# Antibody variants against rice IAA10

The target is the PB1 domain of auxin-responsive protein IAA10 from Oryza sativa subsp. indica.

Target sequence: AGWVKVNMDGEVIGRKVDLNAHRSYKTLALALELMFTKPSIGLCASHNTNSLKLLDNSAEYQLTYEDRDGDWMLVGDVPWEMFVSSVKRLRIMRTSD

Starting antibody Fv, numbered sequentially along each chain: VH: QVQLQESGPGLVKPSETLSLTCTVSGFSMKGYFWHWVRQAPGKGLEWLGVIVASGSAYYNTPFTSRLTISVDTSKNQFSLKLSSVTAADTAVYYCARRFQRTFDHWGQGTLVTVSS VL: EIVLTQSPDFQSVTPKEKVTITCRASQSVDSFLHWYQQKPDQSPKLLIKHASTLNSGIPSRFSGSGSGTDFTLTINSLEAEDAATYYCQQSESSPYTFGQGTKLEIK

Backbone model:
Amino acid sequence: AGWVKVNMDGEVIGRKVDLNAHRSYKTLALALELMFTKPSIGLCASHNTNSLKLLDNSAEYQLTYEDRDGDWMLVGDVPWEMFVSSVKRLRIMRTSD
Amino acid sequence: QVQLQESGPGLVKPSETLSLTCTVSGFSMKGYFWHWVRQAPGKGLEWLGVIVASGSAYYNTPFTSRLTISVDTSKNQFSLKLSSVTAADTAVYYCARRFQRTFDHWGQGTLVTVSS
Amino acid sequence: EIVLTQSPDFQSVTPKEKVTITCRASQSVDSFLHWYQQKPDQSPKLLIKHASTLNSGIPSRFSGSGSGTDFTLTINSLEAEDAATYYCQQSESSPYTFGQGTKLEIK
Repeated sequence: AGWVKVNMDGEVIGRKVDLNAHRSYKTLALALELMFTKPSIGLCASHNTNSLKLLDNSAEYQLTYEDRDGDWMLVGDVPWEMFVSSVKRLRIMRTSD
Repeated sequence: QVQLQESGPGLVKPSETLSLTCTVSGFSMKGYFWHWVRQAPGKGLEWLGVIVASGSAYYNTPFTSRLTISVDTSKNQFSLKLSSVTAADTAVYYCARRFQRTFDHWGQGTLVTVSS
Repeated sequence: EIVLTQSPDFQSVTPKEKVTITCRASQSVDSFLHWYQQKPDQSPKLLIKHASTLNSGIPSRFSGSGSGTDFTLTINSLEAEDAATYYCQQSESSPYTFGQGTKLEIK
């Protein structure tokens, strides 16, 4: 299957996603945005709605991945097939500055 | 600060192998994606392929049988070899860094002419 | 392979005028469409990323818009130094492809 773990900065519970269910960065990003846009219980009412925009360089969060050598890289910079064959896990990380 | 510089012979005979090296300065190669793009005279830009510091490479489909991209991280260099060249391979060859889904840094380009 | 078709191929423009260049993709690229400027004997220079985001250091007279299949680069008040060839480029799927280019000259 091509299941990999996904964690988001600031969230305790990680999720898994099947990379083989997707054929593009767009469909992966939309699935992850949906998976992580619901607020946690508690004070998220103010919402933000933000739908995460994981492939937008100016967004609050960016999608990154750990490759086979343990290096963390931004998702979207290589052809999809190269990405799928090299990814160990994903991280939705806060953009700083 | 990040600078990319192509080097290699500017003239290659038909059927021989075109060989170029891109030297990266001012930056480590890890964490980024290193590409070759070419531009035939008077024409548009054509993506050739990519390599990462670990040595994994991926090539544009028309080139999979002729193109090899390699990396030497100890020299901060990556290279292109294109075998069995013809006049159609005459172009300016650029190396480029890809970051945040764009080609944000380019070398100055080097013209390679394939001619008898 | 996603084909990007730019229009026009060539345009001669008066300084201070507004210039519009279009790029149409053969299938949706969402917002993963970028614009580069290339002056003679120079390498491409990134202008606009993700359809509408101005790259750092690029003058505000440049702007981009569009999503899906239809995109536009606008130069709001053309300067003499804007004479160049402009390329759109998609990064939705490999192979990454470029438009054929639009050459701008100053009258």

Every structure, gain, loss and neutral result here is computed rather than measured.

## Step 1: VH K to R at position 30

The predicted binding call for K to R at VH position 30 is a gain. The starting design has no reliable pose, whereas R30, in CDR-H1, lies against target D71 and forms a salt bridge. A basic side chain suits this acidic spot, but without a starting pose the advantage over lysine is unexplained. The change is kept.

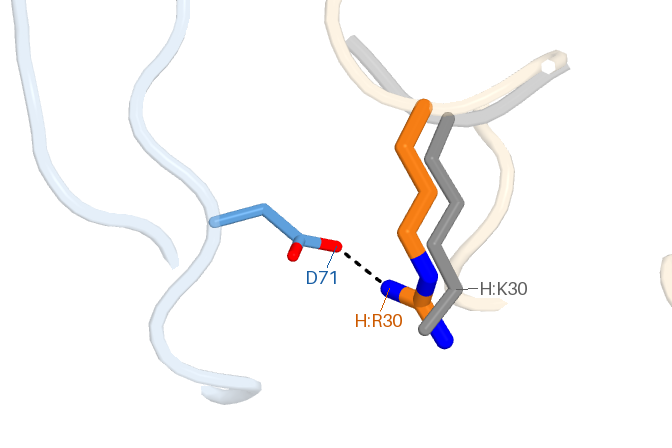
VH K to R at position 30 beside target D71, with the old side chain gray, the new one orange and target residues blue. Throughout, dashed lines are the polar contacts of just the one model drawn; the text goes by what most predictions agree on, which may be fewer bonds.

## Step 2: VH Y to V at position 58

With Y to V at VH position 58, predicted binding weakens sharply. The CDR-H2 tyrosine rests on target P79, E81 and M82 and hydrogen bonds to E81. With valine, the binder cannot be placed confidently, probably because a short, branched side chain cannot cover that surface. Tyrosine stays.

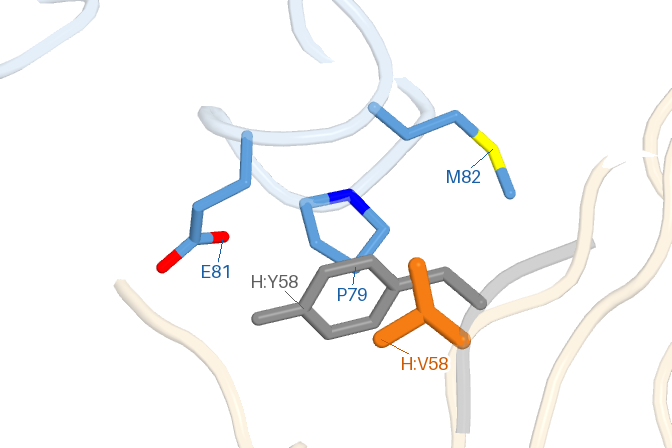
VH Y to V at position 58, with target P79, E81 and M82.

## Step 3: VH S to H at position 54

If S to H is made at VH position 54, binding is expected to stay about the same. Serine in CDR-H2 touches target D69, and histidine adds contact and a hydrogen bond with D71. Losses elsewhere, including the salt bridge from VH R98 to target D77, may offset this. Serine stays.

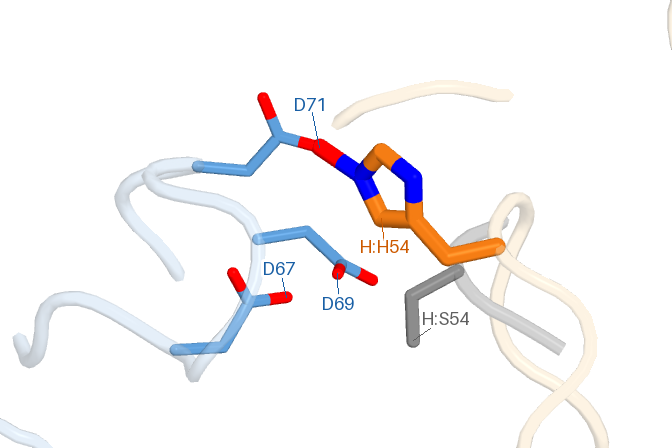
VH S to H at position 54, with target D67, D69 and D71.

## Step 4: VH G to W at position 31 and R to Y at position 101

Carrying both changes, the binder is predicted to bind far more weakly than the best design so far. VH G31 grazes target W72 and M73, while VH R101, in CDR-H3, hydrogen bonds with target L55, V75 and D77. The variant has no dependable pose. Either new ring could disturb the fit, and neither is kept.

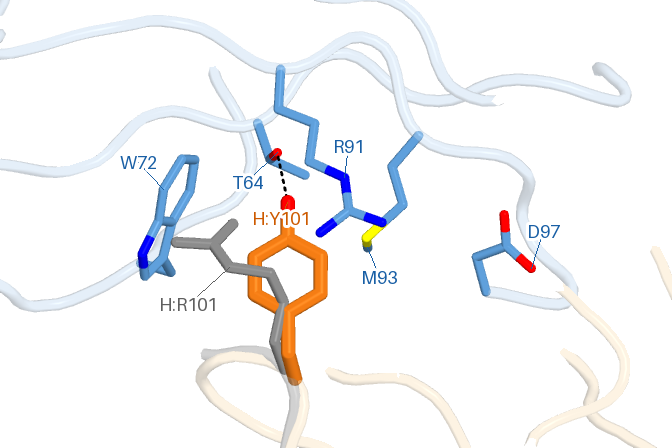
VH R to Y at position 101, with the old binder laid onto the new pose near target T64, W72, R91, M93 and D97.

## Step 5: VH Y to L at position 32, F to P at position 33 and A to S at position 57

The model says these changes greatly strengthen the interface. VH P33 retains phenylalanine's contacts with target D77 and V78 but loses M73. Before and after, VH positions 32 and 57 only brush target M73 and M82, respectively. VL H50 gains contact with target N57, while VH R98 loses its salt bridge to target D77 and VH R101 releases target L55.

These contacts do not explain so large a gain. Proline may stiffen CDR-H1 in a useful shape, but its effect is not isolated. All three changes are kept.

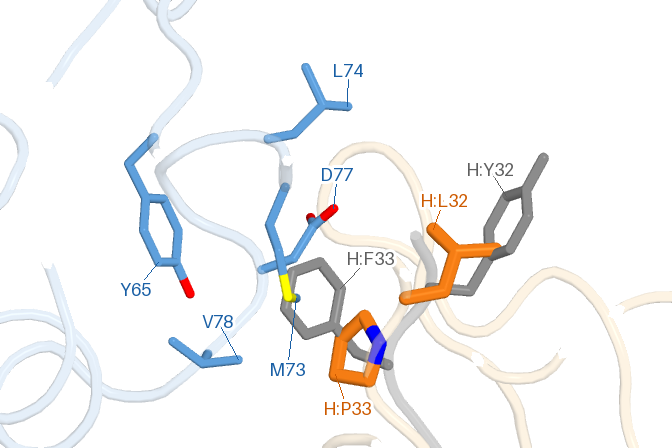
VH F to P at position 33 and Y to L at position 32, with target Y65, M73, L74, D77 and V78.

## Step 6: VH Q to E at position 100

Against the best design so far, Q to E at VH position 100 is predicted to be equivalent. Glutamate loses the contact with target N57, which gains a hydrogen bond from VL T53. The bond from position 100's backbone to target D77 survives, which may explain the tolerance. Glutamine stays.

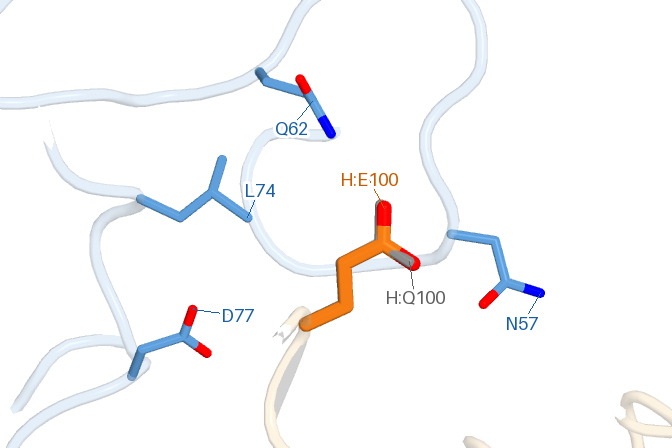
VH Q to E at position 100, with target N57, Q62, L74 and D77.

## Step 7: VH F to Y at position 99

The computed binding call for F to Y at VH position 99 is no change. Both rings lie against target L74, so the hydroxyl appears to add little. VH Y58 loses contact with target M82 at no evident cost. Phenylalanine stays.

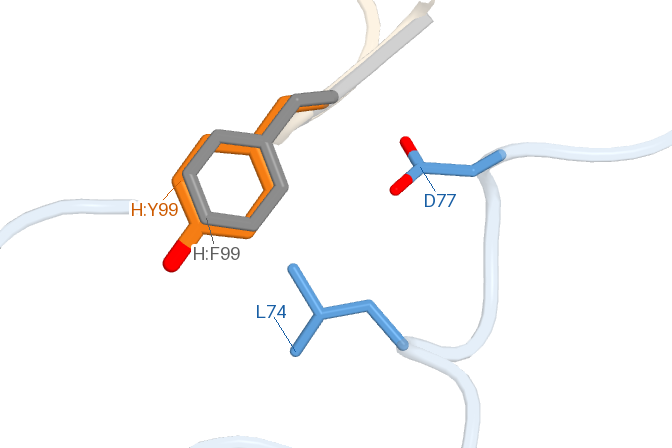
VH F to Y at position 99, with target L74 and D77.

## Step 8: VL H to T at position 50

With H to T at VL position 50, predicted binding holds steady. The CDR-L2 histidine contacts and hydrogen bonds to target N57, which the shorter threonine scarcely reaches. New hydrogen bonds from VH R98 and R101 to the target backbone at G76 and L55 may compensate. Histidine stays.

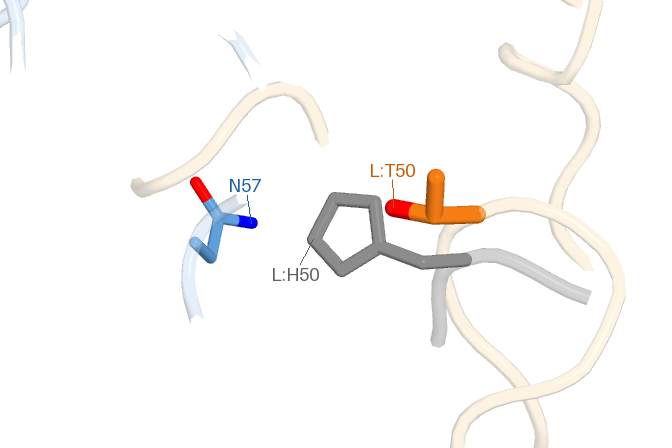
VL H to T at position 50, with target N57.

## Step 9: VH R to M at position 98 and VL S to K at position 31

If both changes are made, binding is expected to improve. VH M98 lies against target D77, replacing arginine's hydrogen bond to that residue's backbone. In CDR-L1, VL K31 forms a salt bridge with target D56, where serine has no lasting contact. The new charge pair is a plausible contributor, but the two effects cannot be separated. Both changes are kept.

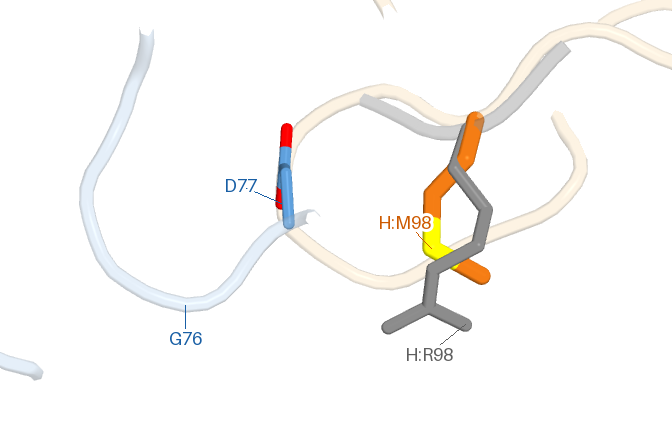
VH R to M at position 98, with target G76 and D77.

## Step 10: VH M to K at position 98, VH F to D at position 99 and VL S to A at position 94

Carrying these changes, the binder matches the best design so far in predicted binding. VH K98 only skims target D77, and VH D99 gives up target L74 while bringing a like charge near D77. VL A94 preserves serine's contact with target P79. VH Q100 may make up the difference by reaching target L74 and hydrogen bonding to N57. None is kept.

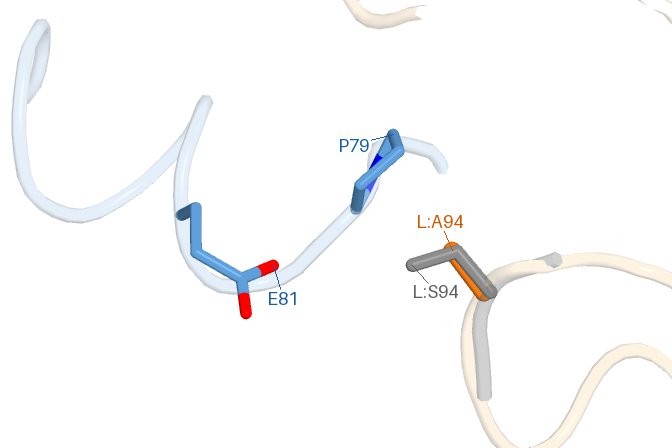
VL S to A at position 94, with target P79 and E81.

## Step 11: VH L to Y at position 32, V to N at position 52 and Q to E at position 100

The model says this combination weakens the interface. VH position 32 still grazes target M73, VH position 52 still meets target M82, and VH E100 retains glutamine's contacts while adding a hydrogen bond to target Q62. The contacts offer no clear cause. Since E100 alone is neutral in step 6, suspicion falls on polar asparagine against methionine, or on the restored tyrosine. None is kept.

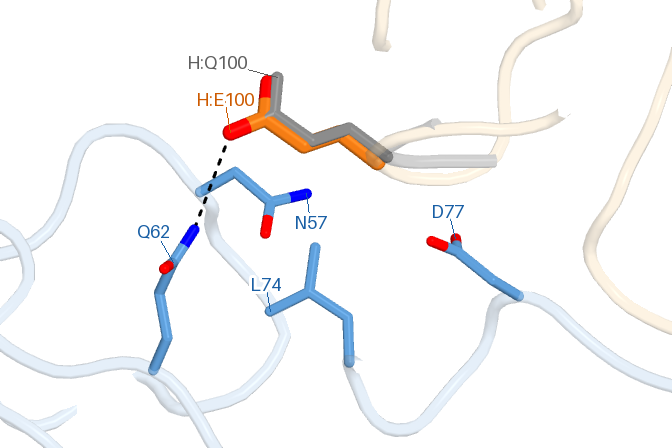
VH Q to E at position 100, with target N57, Q62, L74 and D77.

## Step 12: VH V to L at position 52, Q to H at position 100 and R to H at position 101

Compared with the best design so far, this set is predicted to bind worse. VH L52 still meets target M82, and the histidines retain the old contacts while adding others, including target L74 and the V75 backbone. However, VH S54 leaves target D69, and VL H50 loses its hydrogen bond to target N57. The new shapes may shift the loops unfavorably, though no single change can be blamed. None is kept.

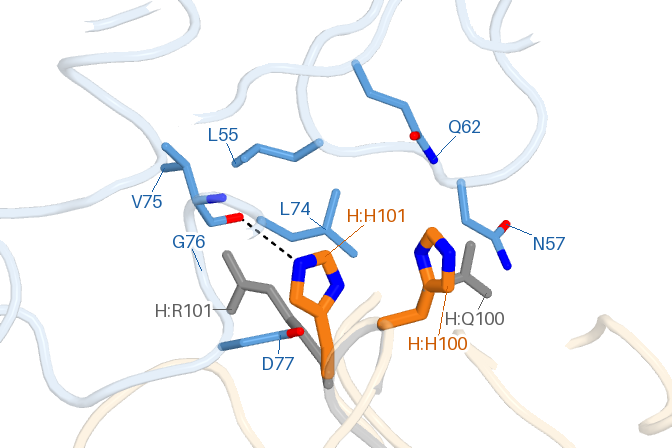
VH R to H at position 101 and Q to H at position 100, with target L55, N57, Q62 and L74 through D77.

## Step 13: VH M to L at position 98 and F to N at position 99

The predicted binding call for this pair is no change. Leucine takes methionine's place against target D77, while asparagine has only slight contact with target L74, where the ring sat. A new salt bridge from VH R30 to target D69 may balance the lost packing. Neither is kept.

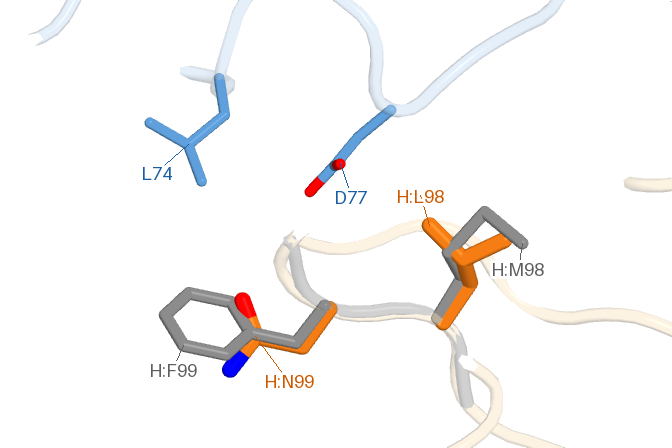
VH F to N at position 99 and M to L at position 98, with target L74 and D77.

## Step 14: VH R to K at position 30, VL K to S at position 31 and VL N to H at position 55

With these changes, modelled binding holds steady. VH K30 makes the same salt bridge to target D71 as arginine. VL S31 loses the bridge to target D56, and VL position 55 has no stable contact in either form. Neither VH R30 nor VL K31 appears essential in this combination. None of the changes is kept.

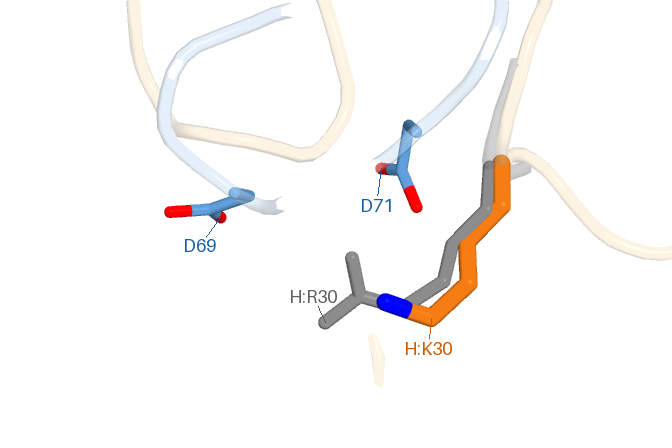
VH R to K at position 30, with target D69 and D71.

## Step 15: VH L to M at position 32

If L to M is made at VH position 32, binding is expected to be unaffected. Both side chains only brush target M73, suggesting a peripheral position. Gains elsewhere, including VH W47 against target P79, bring no clear benefit. Leucine stays.

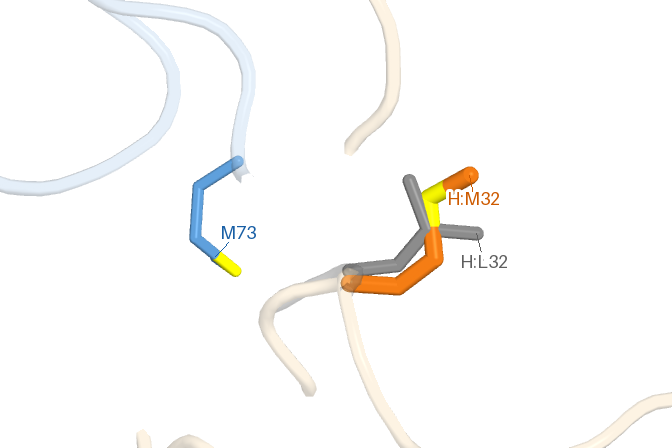
VH L to M at position 32, with target M73.

## Step 16: VH L to F at position 32 and Y to F at position 58

Carrying both phenylalanines, the binder is predicted to bind about as well as the best design so far. VH position 32 remains at the fringe of target M73. VH F58 covers target P79, E81 and M82 just as tyrosine does. Taken with step 2, this suggests that the ring matters more than the hydroxyl. Neither change is kept.

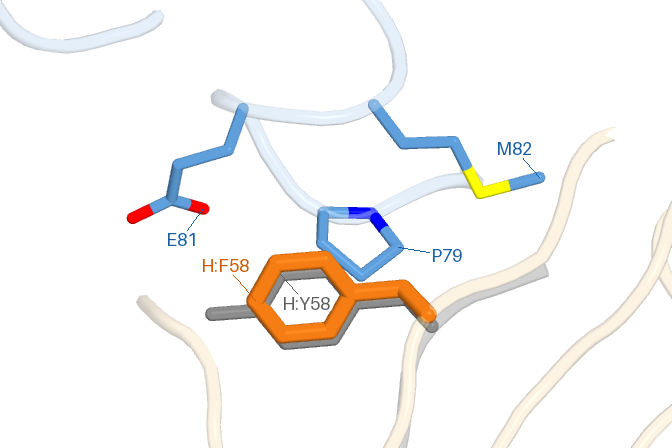
VH Y to F at position 58, with target P79, E81 and M82.

## Step 17: VH M to Y at position 98 and F to W at position 99

The model says these changes leave binding much as it is. The larger side chains meet the same partners, target D77 and L74, and VH Q100 gains a hydrogen bond to target N57. This part of CDR-H3 seems to accept bulk without profiting from it. Neither is kept.

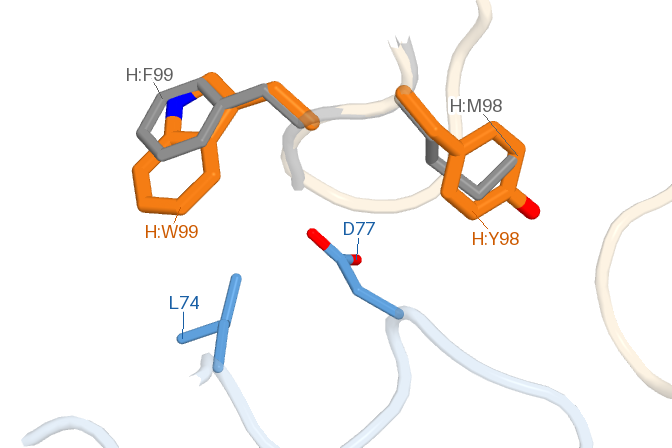
VH F to W at position 99 and M to Y at position 98, with target L74 and D77.

## Step 18: VH F to N at position 99 and VL H to Y at position 50

Set against the best design so far, this pair is computed to be equivalent. VH N99 loses target L74, and VL Y50 touches target N57 without histidine's hydrogen bond. VH Q100 may cover both losses, since it now contacts L74 and hydrogen bonds to N57. Neither is kept.

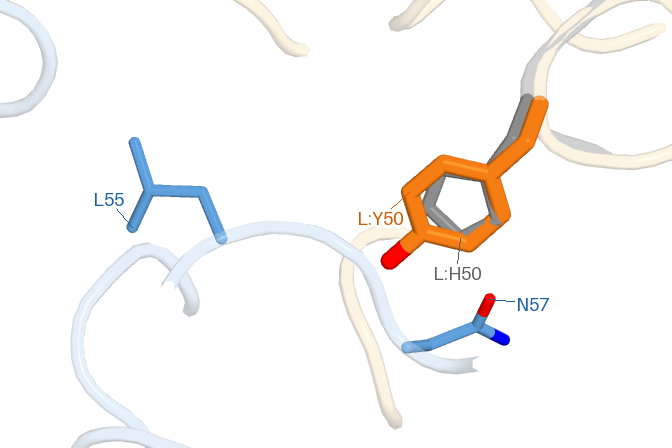
VL H to Y at position 50, with target L55 and N57.

## Step 19: VH R to Y at position 30

The predicted binding call for R to Y at VH position 30 is no change. Tyrosine stays against target D71 without the salt bridge, while the backbone of VH G31 gains a hydrogen bond to D71. Positive charge therefore seems dispensable here in this design. Arginine stays.

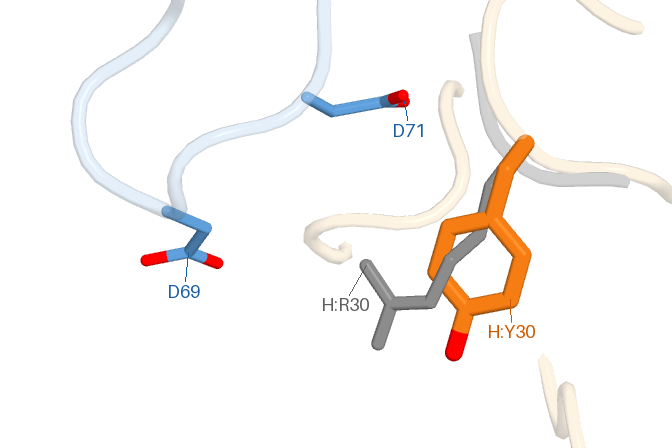
VH R to Y at position 30, with target D69 and D71.

## The best design overall

The design from step 9 ranks best, with a confidently modelled interface and far better predicted binding than the start. It carries the new residues VH R30, L32, P33, S57 and M98, and VL K31.

Final sequence: VH: QVQLQESGPGLVKPSETLSLTCTVSGFSMRGLPWHWVRQAPGKGLEWLGVIVASGSSYYNTPFTSRLTISVDTSKNQFSLKLSSVTAADTAVYYCARMFQRTFDHWGQGTLVTVSS VL: EIVLTQSPDFQSVTPKEKVTITCRASQSVDKFLHWYQQKPDQSPKLLIKHASTLNSGIPSRFSGSGSGTDFTLTINSLEAEDAATYYCQQSESSPYTFGQGTKLEIK

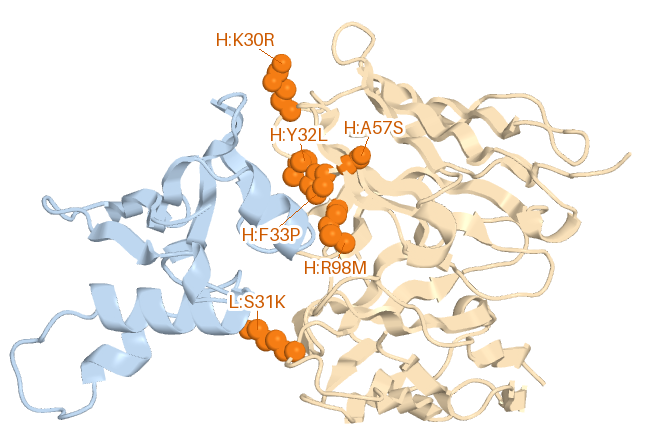
The final complex, with the target pale blue, the binder pale orange and side chains that differ from the start as orange spheres.

## What this target wants from a binder

The predictions most clearly favor an aromatic ring at VH position 58, spanning target P79, E81 and M82. Tyrosine or phenylalanine serves. VH V50 and V52 and VL S94 and Y96 complete the packing around target P79 and M82.

At the center, the favored design holds target D77 through the backbones of VH Q100 and R101, with VH P33 against target D77 and V78. P33 is best retained together with VH L32 and S57, since their large predicted gain comes as a set. VH positions 98 and 99 accept widely different side chains.

At the edges, the predictions favor a design with VH R30 near target D71, VL K31 near target D56 and VL H50 beside target N57. These preferences are loose, as each residue is replaced in a variant of similar rank.

The predictions argue against shrinking VH position 58 to valine and against pairing VH W31 with Y101. They also suggest keeping VH V52 and R101, because every variant that replaces either fares worse, although always alongside other changes.